# Self-Test: Reading a Tryptophan-Centred Binding Site

An exposed tryptophan, wide, flat and mostly greasy, is the landmark of this site on the target, a B12-binding domain-containing protein. The binder is a 91-residue helical minibinder.

Target sequence: MKPAEWAARHRSGPLDVVVTGLPSDAHTWNLIYIQLLLEDLGHKVVNLGSCVPEDEIVESCCKFQPDLLVVSSVNGHGFNDAQPLIGAIRSRWELTGLPAVIGGKLGVAGGGQKEADVLRRAGFDAVFQDGVDLTAFESYVGSLPREVER

Starting binder sequence: SEERKLRIFLKVLKKLLENQLKITENEKQKRKIRKLIKQASFLIDEFEKGGSEDFREKFSDFLDNLSELAKSEVSESFQEELVDIFDFFLQ

Predicted complex (target, then binder):
């Protein structure tokens, strides 16, 4: 495959992204922030909002079949709340291979490498803790494969 | 990057104000929120056009008016979100 042909397959067209909060987190500013970042990059976003029950997140992913799931939490409980969610996501055959990431203030004292490792082992493809670096998140999203659109 | 951060900050605030408007029943508070939404929209438009000489003054006025709204009869969750946003974007 020629480099230009490869690039055309992996860099054209918008991604369909689901952005969601966790069941116990009522914050919305972080979700809006992520949505605006993604839309600024040309992507299409479905923002499920705050306090979304785990089963509703899973069913929405099955319904929308997104290219990426972005979970965000800033109440300090995200480390614990996200583990059952990602487990449920990875148990669904309809969602095989769904890229899934999480970011925000996931623990009360902030996050560490151990917490990020636990979340990655639980099934997240990337973890963006505390002061989500715009560059790191955008680089990850830019690396995702997608269909070339005519 | 600081310019992009400010633009996103204004857009986040505008969205939060729009959400707050939807749950506000008091007509005096609704008018205050609508005025703030118009101020945010104007600042976003001026910023995207390269700004103006009095942009900083208008931005400061907007933040003052927003702070006065936050001290009034708005929800505790809205107040908490505003604190988070200021901490995240302005520090």
């Amino acid at each position: 495959m020629k480099p230009a042909e490869w690039a055309a397959r992996h860099r054209s067209g918008p991604l369909d992204v689901v952005v969601t909060g966790l069941p116990s987190d009522a914050h919305t500013w972080n979700l809006i922030y992520i949505q605006l970042l993604l839309e600024d990059l040309g992507h299409k976003v479905v923002n499920l909002g705050s306090c979304v029950p785990e089963d509703e997140i899973v069913e929405s992913c099955c319904k929308f079949q997104p290219d990426l799931l972005v979970v965000s939490s800033v109440n300090g409980h995200g480390f614990n709340d996200a583990q059952p969610l990602i487990g449920a996501i990875r148990s669904r055959w309809e969602l095989t291979g769904l890229p899934a990431v999480i970011g925000g203030k996931l623990g009360v004292a902030g996050g560490g490498q151990k917490e990020a490792d636990v979340l990655r082992r639980a099934g997240f493809d990337a973890v963006f803790q505390d002061g989500v670096d715009l560059t790191a998140f955008e680089s990850y999203v830019g690396s995702l494969p997608r269909e070339v659109e005519r | 990057s600081e310019e992009r951060k400010l633009r996103i900050f204004l857009k986040v605030l505008k969205k939060l104000l729009e959400n707050q408007l939807k749950i506000t029943e008091n007509e005096k508070q609704k008018r205050k929120i609508r005025k703030l939404i118009k101020q945010a929209s104007f600042l976003i438009d001026e910023f995207e056009k390269g700004g103006s000489e009095d942009f900083r003054e208008k931005f400061s006025d907007f933040l003052d008016n927003l702070s006065e709204l936050a001290k009034s009869e708005v929800s505790e969750s809205f107040q908490e979100e505003l604190v988070d946003i200021f901490d995240f974007f302005l520090q």

The tryptophan is W29, at the start of a target helix that also presents I32, Y33, L36, L37 and D40. Beside it lies a loop with H27 and T28. Two binder helices cover this surface. On helix 1, R4 and R7 form salt bridges with D40, R4 also reaches E138, and I8, V12, K15 and L16 pack against Y33 and I32. On helix 4, E81, D84, I85 and F88 gather around W29, while F89 rests on Y33.

The structures and the binding outcomes are all a prediction model's reasonable guesses; nothing here is measured. Each variant is compared with the baseline, the best design so far, which at first is the starting design.

## E81V

Binder E81 packs on H27, T28 and W29, and its side chain hydrogen-bonds to T28 and to the backbone of T28 and W29. What happens when a short, greasy valine replaces it?

Prediction: the modelled interaction gets much weaker, and the baseline stays. V81 keeps only packing on W29, and D84 loses its hydrogen bond to W29. Valine probably fails because it cannot hydrogen-bond through its side chain.

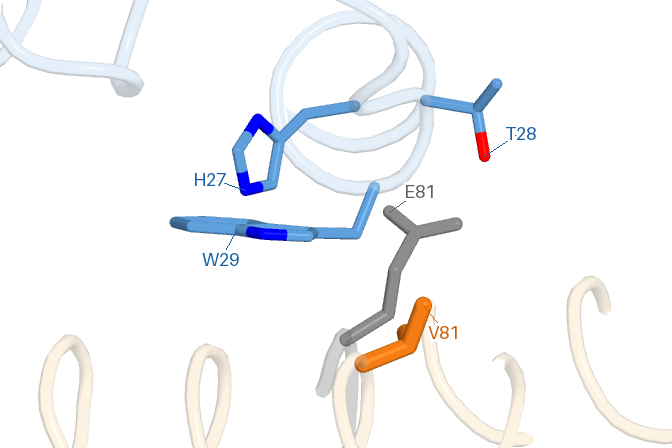
Close-up of E81V near target H27, T28 and W29, with the old side chain in gray, the new one in orange and the target's residues in blue. These views use one predicted model apiece and draw its polar contacts as dashes; a bond that most other predictions lack is treated as absent in the text.

## E81W

The same glutamate, with the same contacts to H27, T28 and W29, now becomes tryptophan. Can a large aromatic ring take over beside W29?

Prediction: this variant is far less likely to bind, by the model, so the baseline is unchanged. W81 packs on W29 but makes none of the old hydrogen bonds, and D84 again loses its bond to W29. I8 gains packing on L37. Aromatic bulk seems a poor substitute for a charged, hydrogen-bonding group.

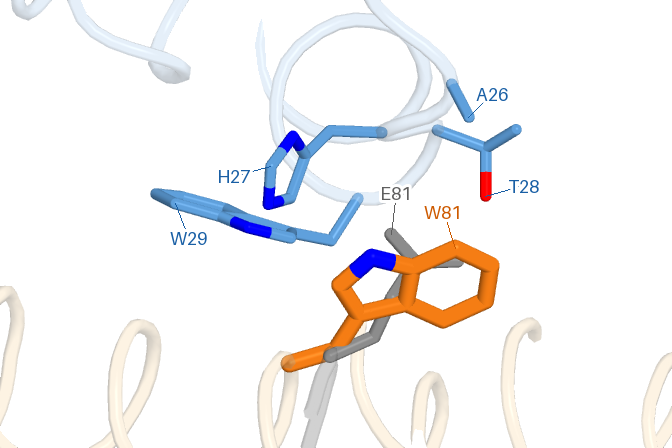
Close-up of E81W near target A26, H27, T28 and W29.

## R4V with F89M

Two changes arrive together. R4 bridges to D40 and E138 and packs on L134; F89 packs on Y33. What if they become valine and methionine?

Prediction: there is essentially no change, and the baseline stays. V4 hardly reaches D40, M89 has no lasting contact, and D84 loses its bond to W29, yet I8 gains packing on L36 and L37. These gains may offset the losses, but the pair cannot be separated.

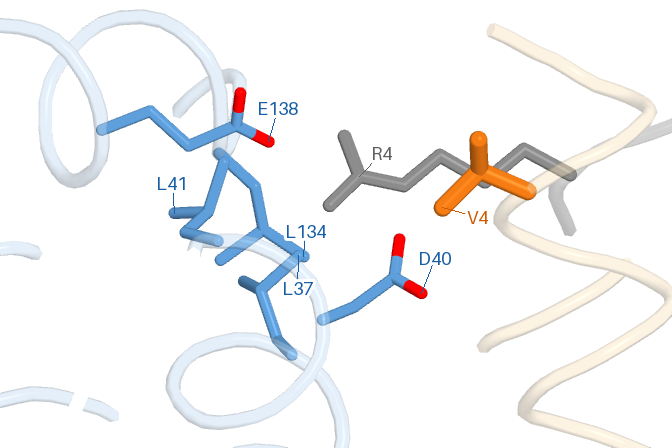
Close-up of R4V near target L37, D40, L41, L134 and E138.

## E81R

Arginine is long and polar like glutamate, but positively charged. Can it replace E81 and its contacts with H27, T28 and W29?

Prediction: the variant is expected to bind much worse, and the baseline holds. R81 finds no steady partner on the target. V12 loses I32 and D84 loses its bond to W29, although I8 gains L37. Length and polarity are apparently not enough when the charge is reversed.

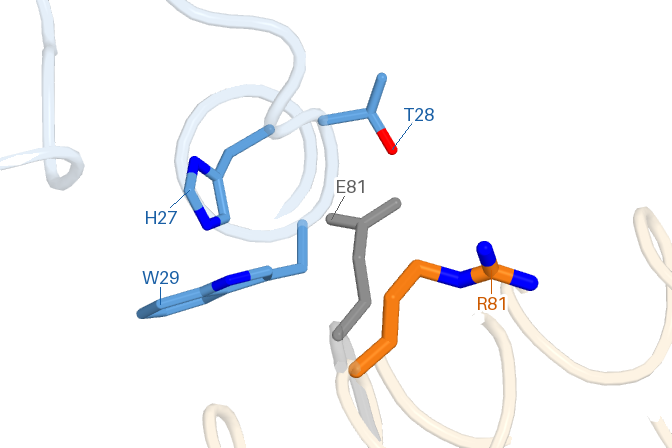
Close-up of E81R near target H27, T28 and W29.

## K15F

On helix 1, K15 packs on I32. Would phenylalanine, greasier and aromatic, do better against that isoleucine?

Prediction: the modelled interaction gets weaker, so the baseline is kept. F15 still packs on I32 and I8 gains L37, but V12 loses I32, and E81 loses its packing on H27 and its bond to the backbone of T28. The rigid ring may disturb its neighbours more than it helps.

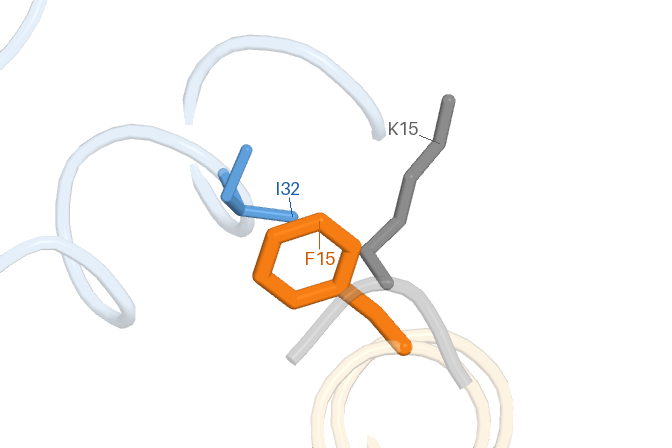
Close-up of K15F near target I32.

## R7S with E81D

R7 forms a salt bridge with D40, and E81 holds H27, T28 and W29. This variant turns them into serine and aspartate. Can the site spare both originals?

Prediction: it is less likely to bind, by the model, and the baseline remains. S7 touches nothing steadily, and D81 only packs on W29; I8 gains L37. Losing a charge opposite D40 and shortening the acid could each contribute, but this variant cannot divide the blame.

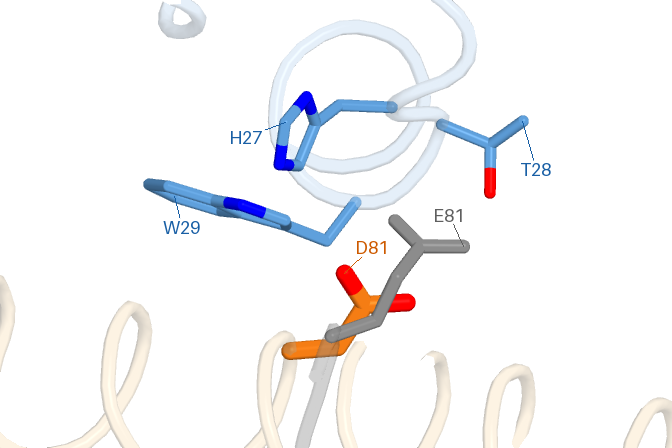
Close-up of E81D near target H27, T28 and W29.

## F89Y

F89 packs on Y33. Tyrosine keeps the ring and adds a hydroxyl. Does that matter?

Prediction: this variant is predicted to bind better and becomes the new baseline, now with Y89. Oddly, Y89 has no steady contact with the target, while I8 gains packing on L37. The contacts explain little; perhaps the hydroxyl suits a position partly open to water.

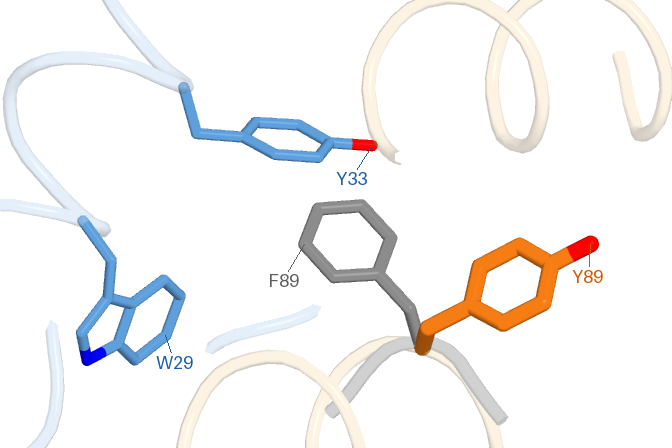
Close-up of F89Y near target W29 and Y33.

## E81N

In the Y89 baseline, E81 still packs on H27, T28 and W29 and bonds to T28 and the backbone of T28 and W29. Asparagine is shorter and uncharged, yet still polar. Is that enough?

Prediction: no, the modelled interaction weakens, and the Y89 baseline stays. N81 retains all those hydrogen bonds and its packing on W29, but not the packing on H27 and T28. The missing length, the missing charge or both may be the cause.

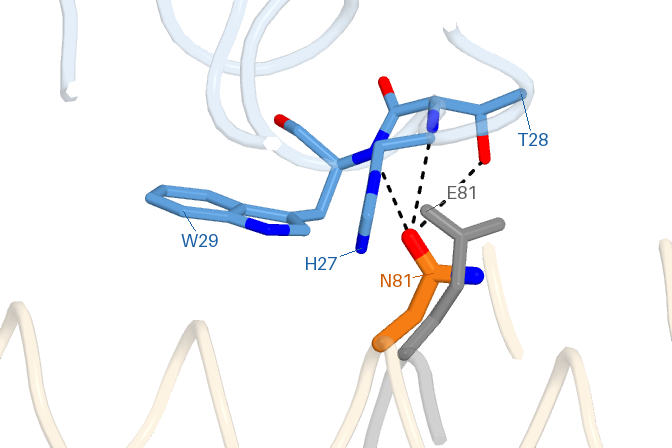
Close-up of E81N near target H27, T28 and W29.

## D84M

D84 hydrogen-bonds to H27 and W29 and packs on W29. Methionine gives up the charge for a longer, flexible, greasy side chain. Is that a fair trade?

Prediction: the modelled interaction gets stronger, and M84 joins Y89 in the new baseline. M84 packs on H27, W29 and V74, and nearby E80 gains a hydrogen bond to H27. A greasy side chain likely suits the broad face of W29 better than a charged one.

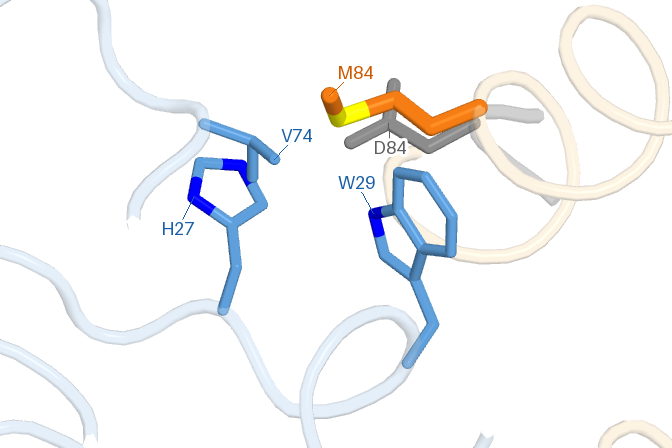
Close-up of D84M near target H27, W29 and V74.

## E81D beside M84

With M84 and Y89 in place, E81 has the same contacts as before. Aspartate, tried earlier alongside R7S, now comes alone. Does keeping the charge but losing some length work?

Prediction: the variant is expected to bind worse, so the baseline does not move. D81 bonds to T28 and packs on W29, but loses the backbone bonds and the packing on H27 and T28. R4 trades packing on L37 for a salt bridge with D40. The shorter side chain probably reaches too little.

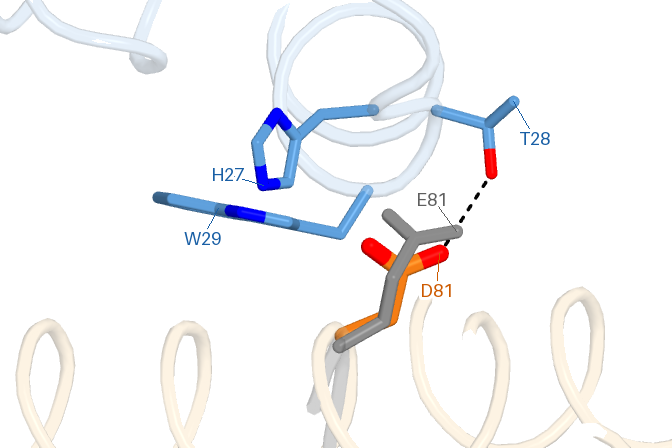
Close-up of E81D near target H27, T28 and W29.

## F88N

F88 packs on W29, Y33 and L134 in the current baseline. What does a small, polar asparagine do there?

Prediction: it is far less likely to bind, by the model, and the baseline stands. N88 packs on W29 and V132 only, and R4 loses L37. A polar side chain is likely a poor match for such a greasy, aromatic patch.

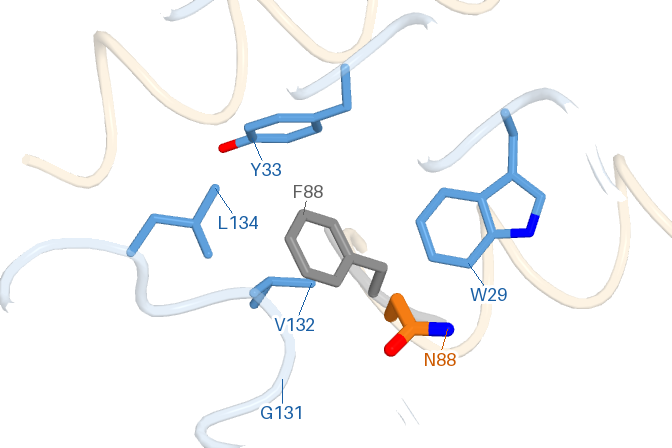
Close-up of F88N near target W29, Y33, G131, V132 and L134.

## K15R with E80D

K15 packs on I32, and E80 packs on H27 and hydrogen-bonds to it. Both changes preserve charge: lysine to arginine, glutamate to aspartate. Do such modest swaps register?

Prediction: they do, as this variant is predicted to bind better and becomes the baseline, with R15, D80, M84 and Y89. R15 still packs on I32; D80 keeps the bond to H27 but not the packing. The contacts do not explain the gain, and neither change can claim it alone.

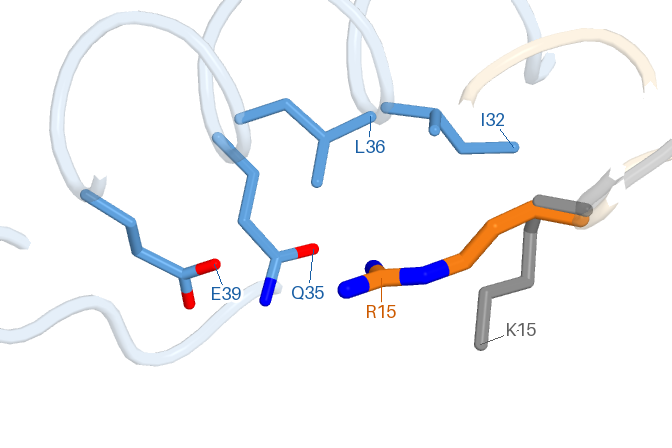
Close-up of K15R near target I32, Q35, L36 and E39.

## L6I with Y89F

L6 and Y89 both lack steady contact with the target. One becomes isoleucine, a near twin; the other returns to phenylalanine. What follows?

Prediction: the modelled interaction gets weaker, and the baseline keeps L6 and Y89. F89 regains Y33 and R4 gains a salt bridge with D40, but V12 loses W29 and Q91 loses V132. The result agrees with the earlier preference for tyrosine at 89, though L6I may share the blame.

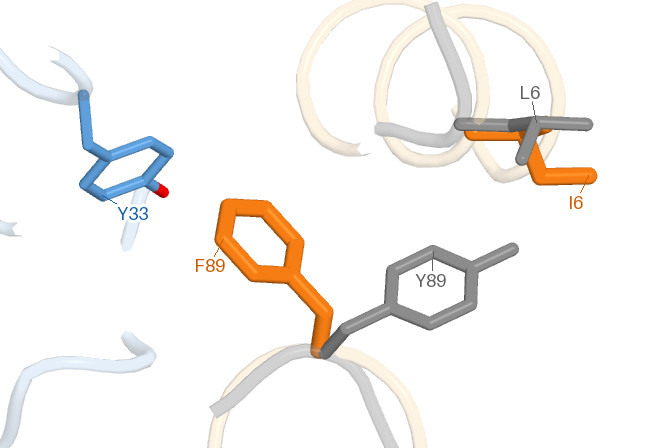
Close-up of Y89F and L6I near target Y33.

## E81D beside R15 and D80

The baseline has changed, but E81 still packs on H27, T28 and W29, with its hydrogen bonds to T28 and the backbone of T28 and W29. Is aspartate tolerated now?

Prediction: this variant is expected to bind much worse, and the baseline stays. D81 keeps a bond to T28 and packing on W29, while Q91 loses V132. Once more, the right charge on a shorter side chain seems insufficient.

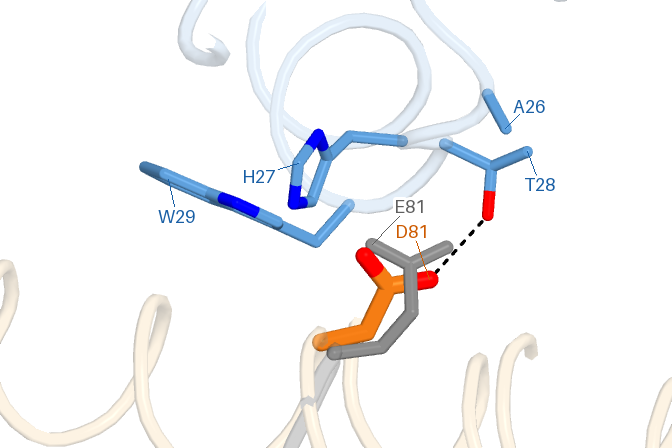
Close-up of E81D near target A26, H27, T28 and W29.

## I8Y

I8 packs on Y33, L36 and L37. Tyrosine could cover the same residues and reach further. Does it help?

Prediction: the variant is less likely to bind, by the model, so I8 remains in the baseline. Y8 keeps all three partners and adds packing and a hydrogen bond to D40. The contacts alone would suggest the opposite; the larger ring may carry a cost they do not show.

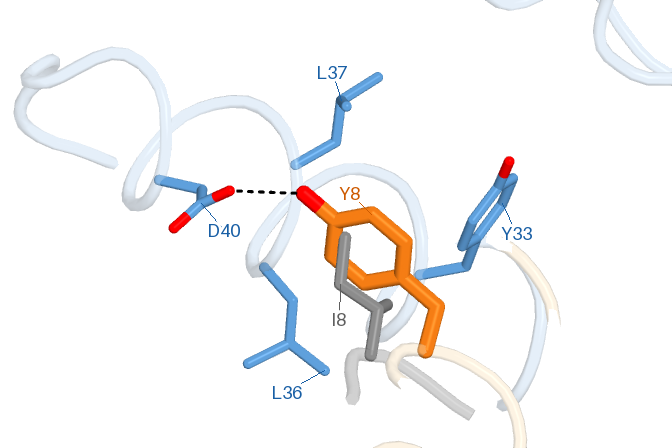
Close-up of I8Y near target Y33, L36, L37 and D40.

## I85T

I85 packs on W29. Threonine is similar in size but more polar. How much does this contact matter?

Prediction: the modelled interaction is about level with the baseline, which is kept. T85 only grazes W29, so this contact appears to add little by itself, perhaps because other residues already cover the ring.

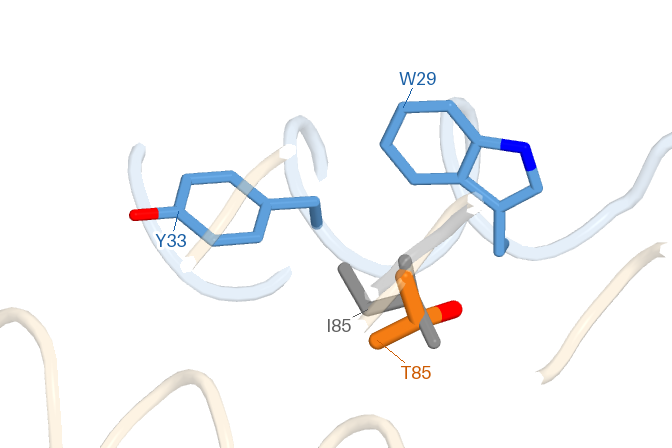
Close-up of I85T near target W29 and Y33.

## The Best Design and What This Target Wants

The overall best is the baseline carrying K15R, E80D, D84M and F89Y, which is predicted to bind far better than the starting design.

Final binder sequence: SEERKLRIFLKVLKRLLENQLKITENEKQKRKIRKLIKQASFLIDEFEKGGSEDFREKFSDFLDNLSELAKSEVSESFQDELVMIFDFYLQ

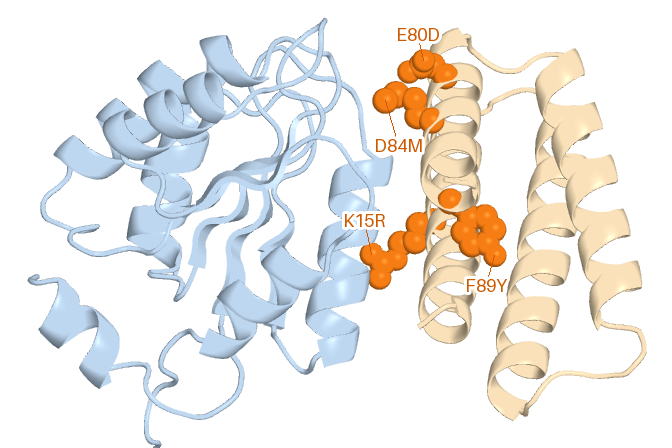
The whole final complex, with the target in pale blue, the binder in pale orange and the side chains that differ from the start as orange spheres.

Around W29, the predictions favor a mix of one precise acid and greasy cover. Position 81 wants glutamate: valine, tryptophan, arginine, asparagine and aspartate are all predicted to be worse, so both its negative charge and its length appear to matter. Position 84 favors methionine over aspartate, and position 88 wants a large aromatic rather than asparagine. Position 85 looks more forgiving, since threonine scarcely alters the prediction.

On helix 1, isoleucine at 8 suits Y33, L36 and L37 better than tyrosine does. Position 15 disfavors phenylalanine; arginine appears there in the best design, but its benefit is tied to E80D. Arginine at 7 pairs sensibly with D40, though its loss was tested only together with E81D, and the value of R4 is equally unresolved. At 89, tyrosine is favored over phenylalanine for reasons the contacts leave unclear.

What to avoid, then, is shortening, neutralizing or reversing the acid at 81, placing a small polar residue at 88, and assuming that an extra contact means stronger predicted binding.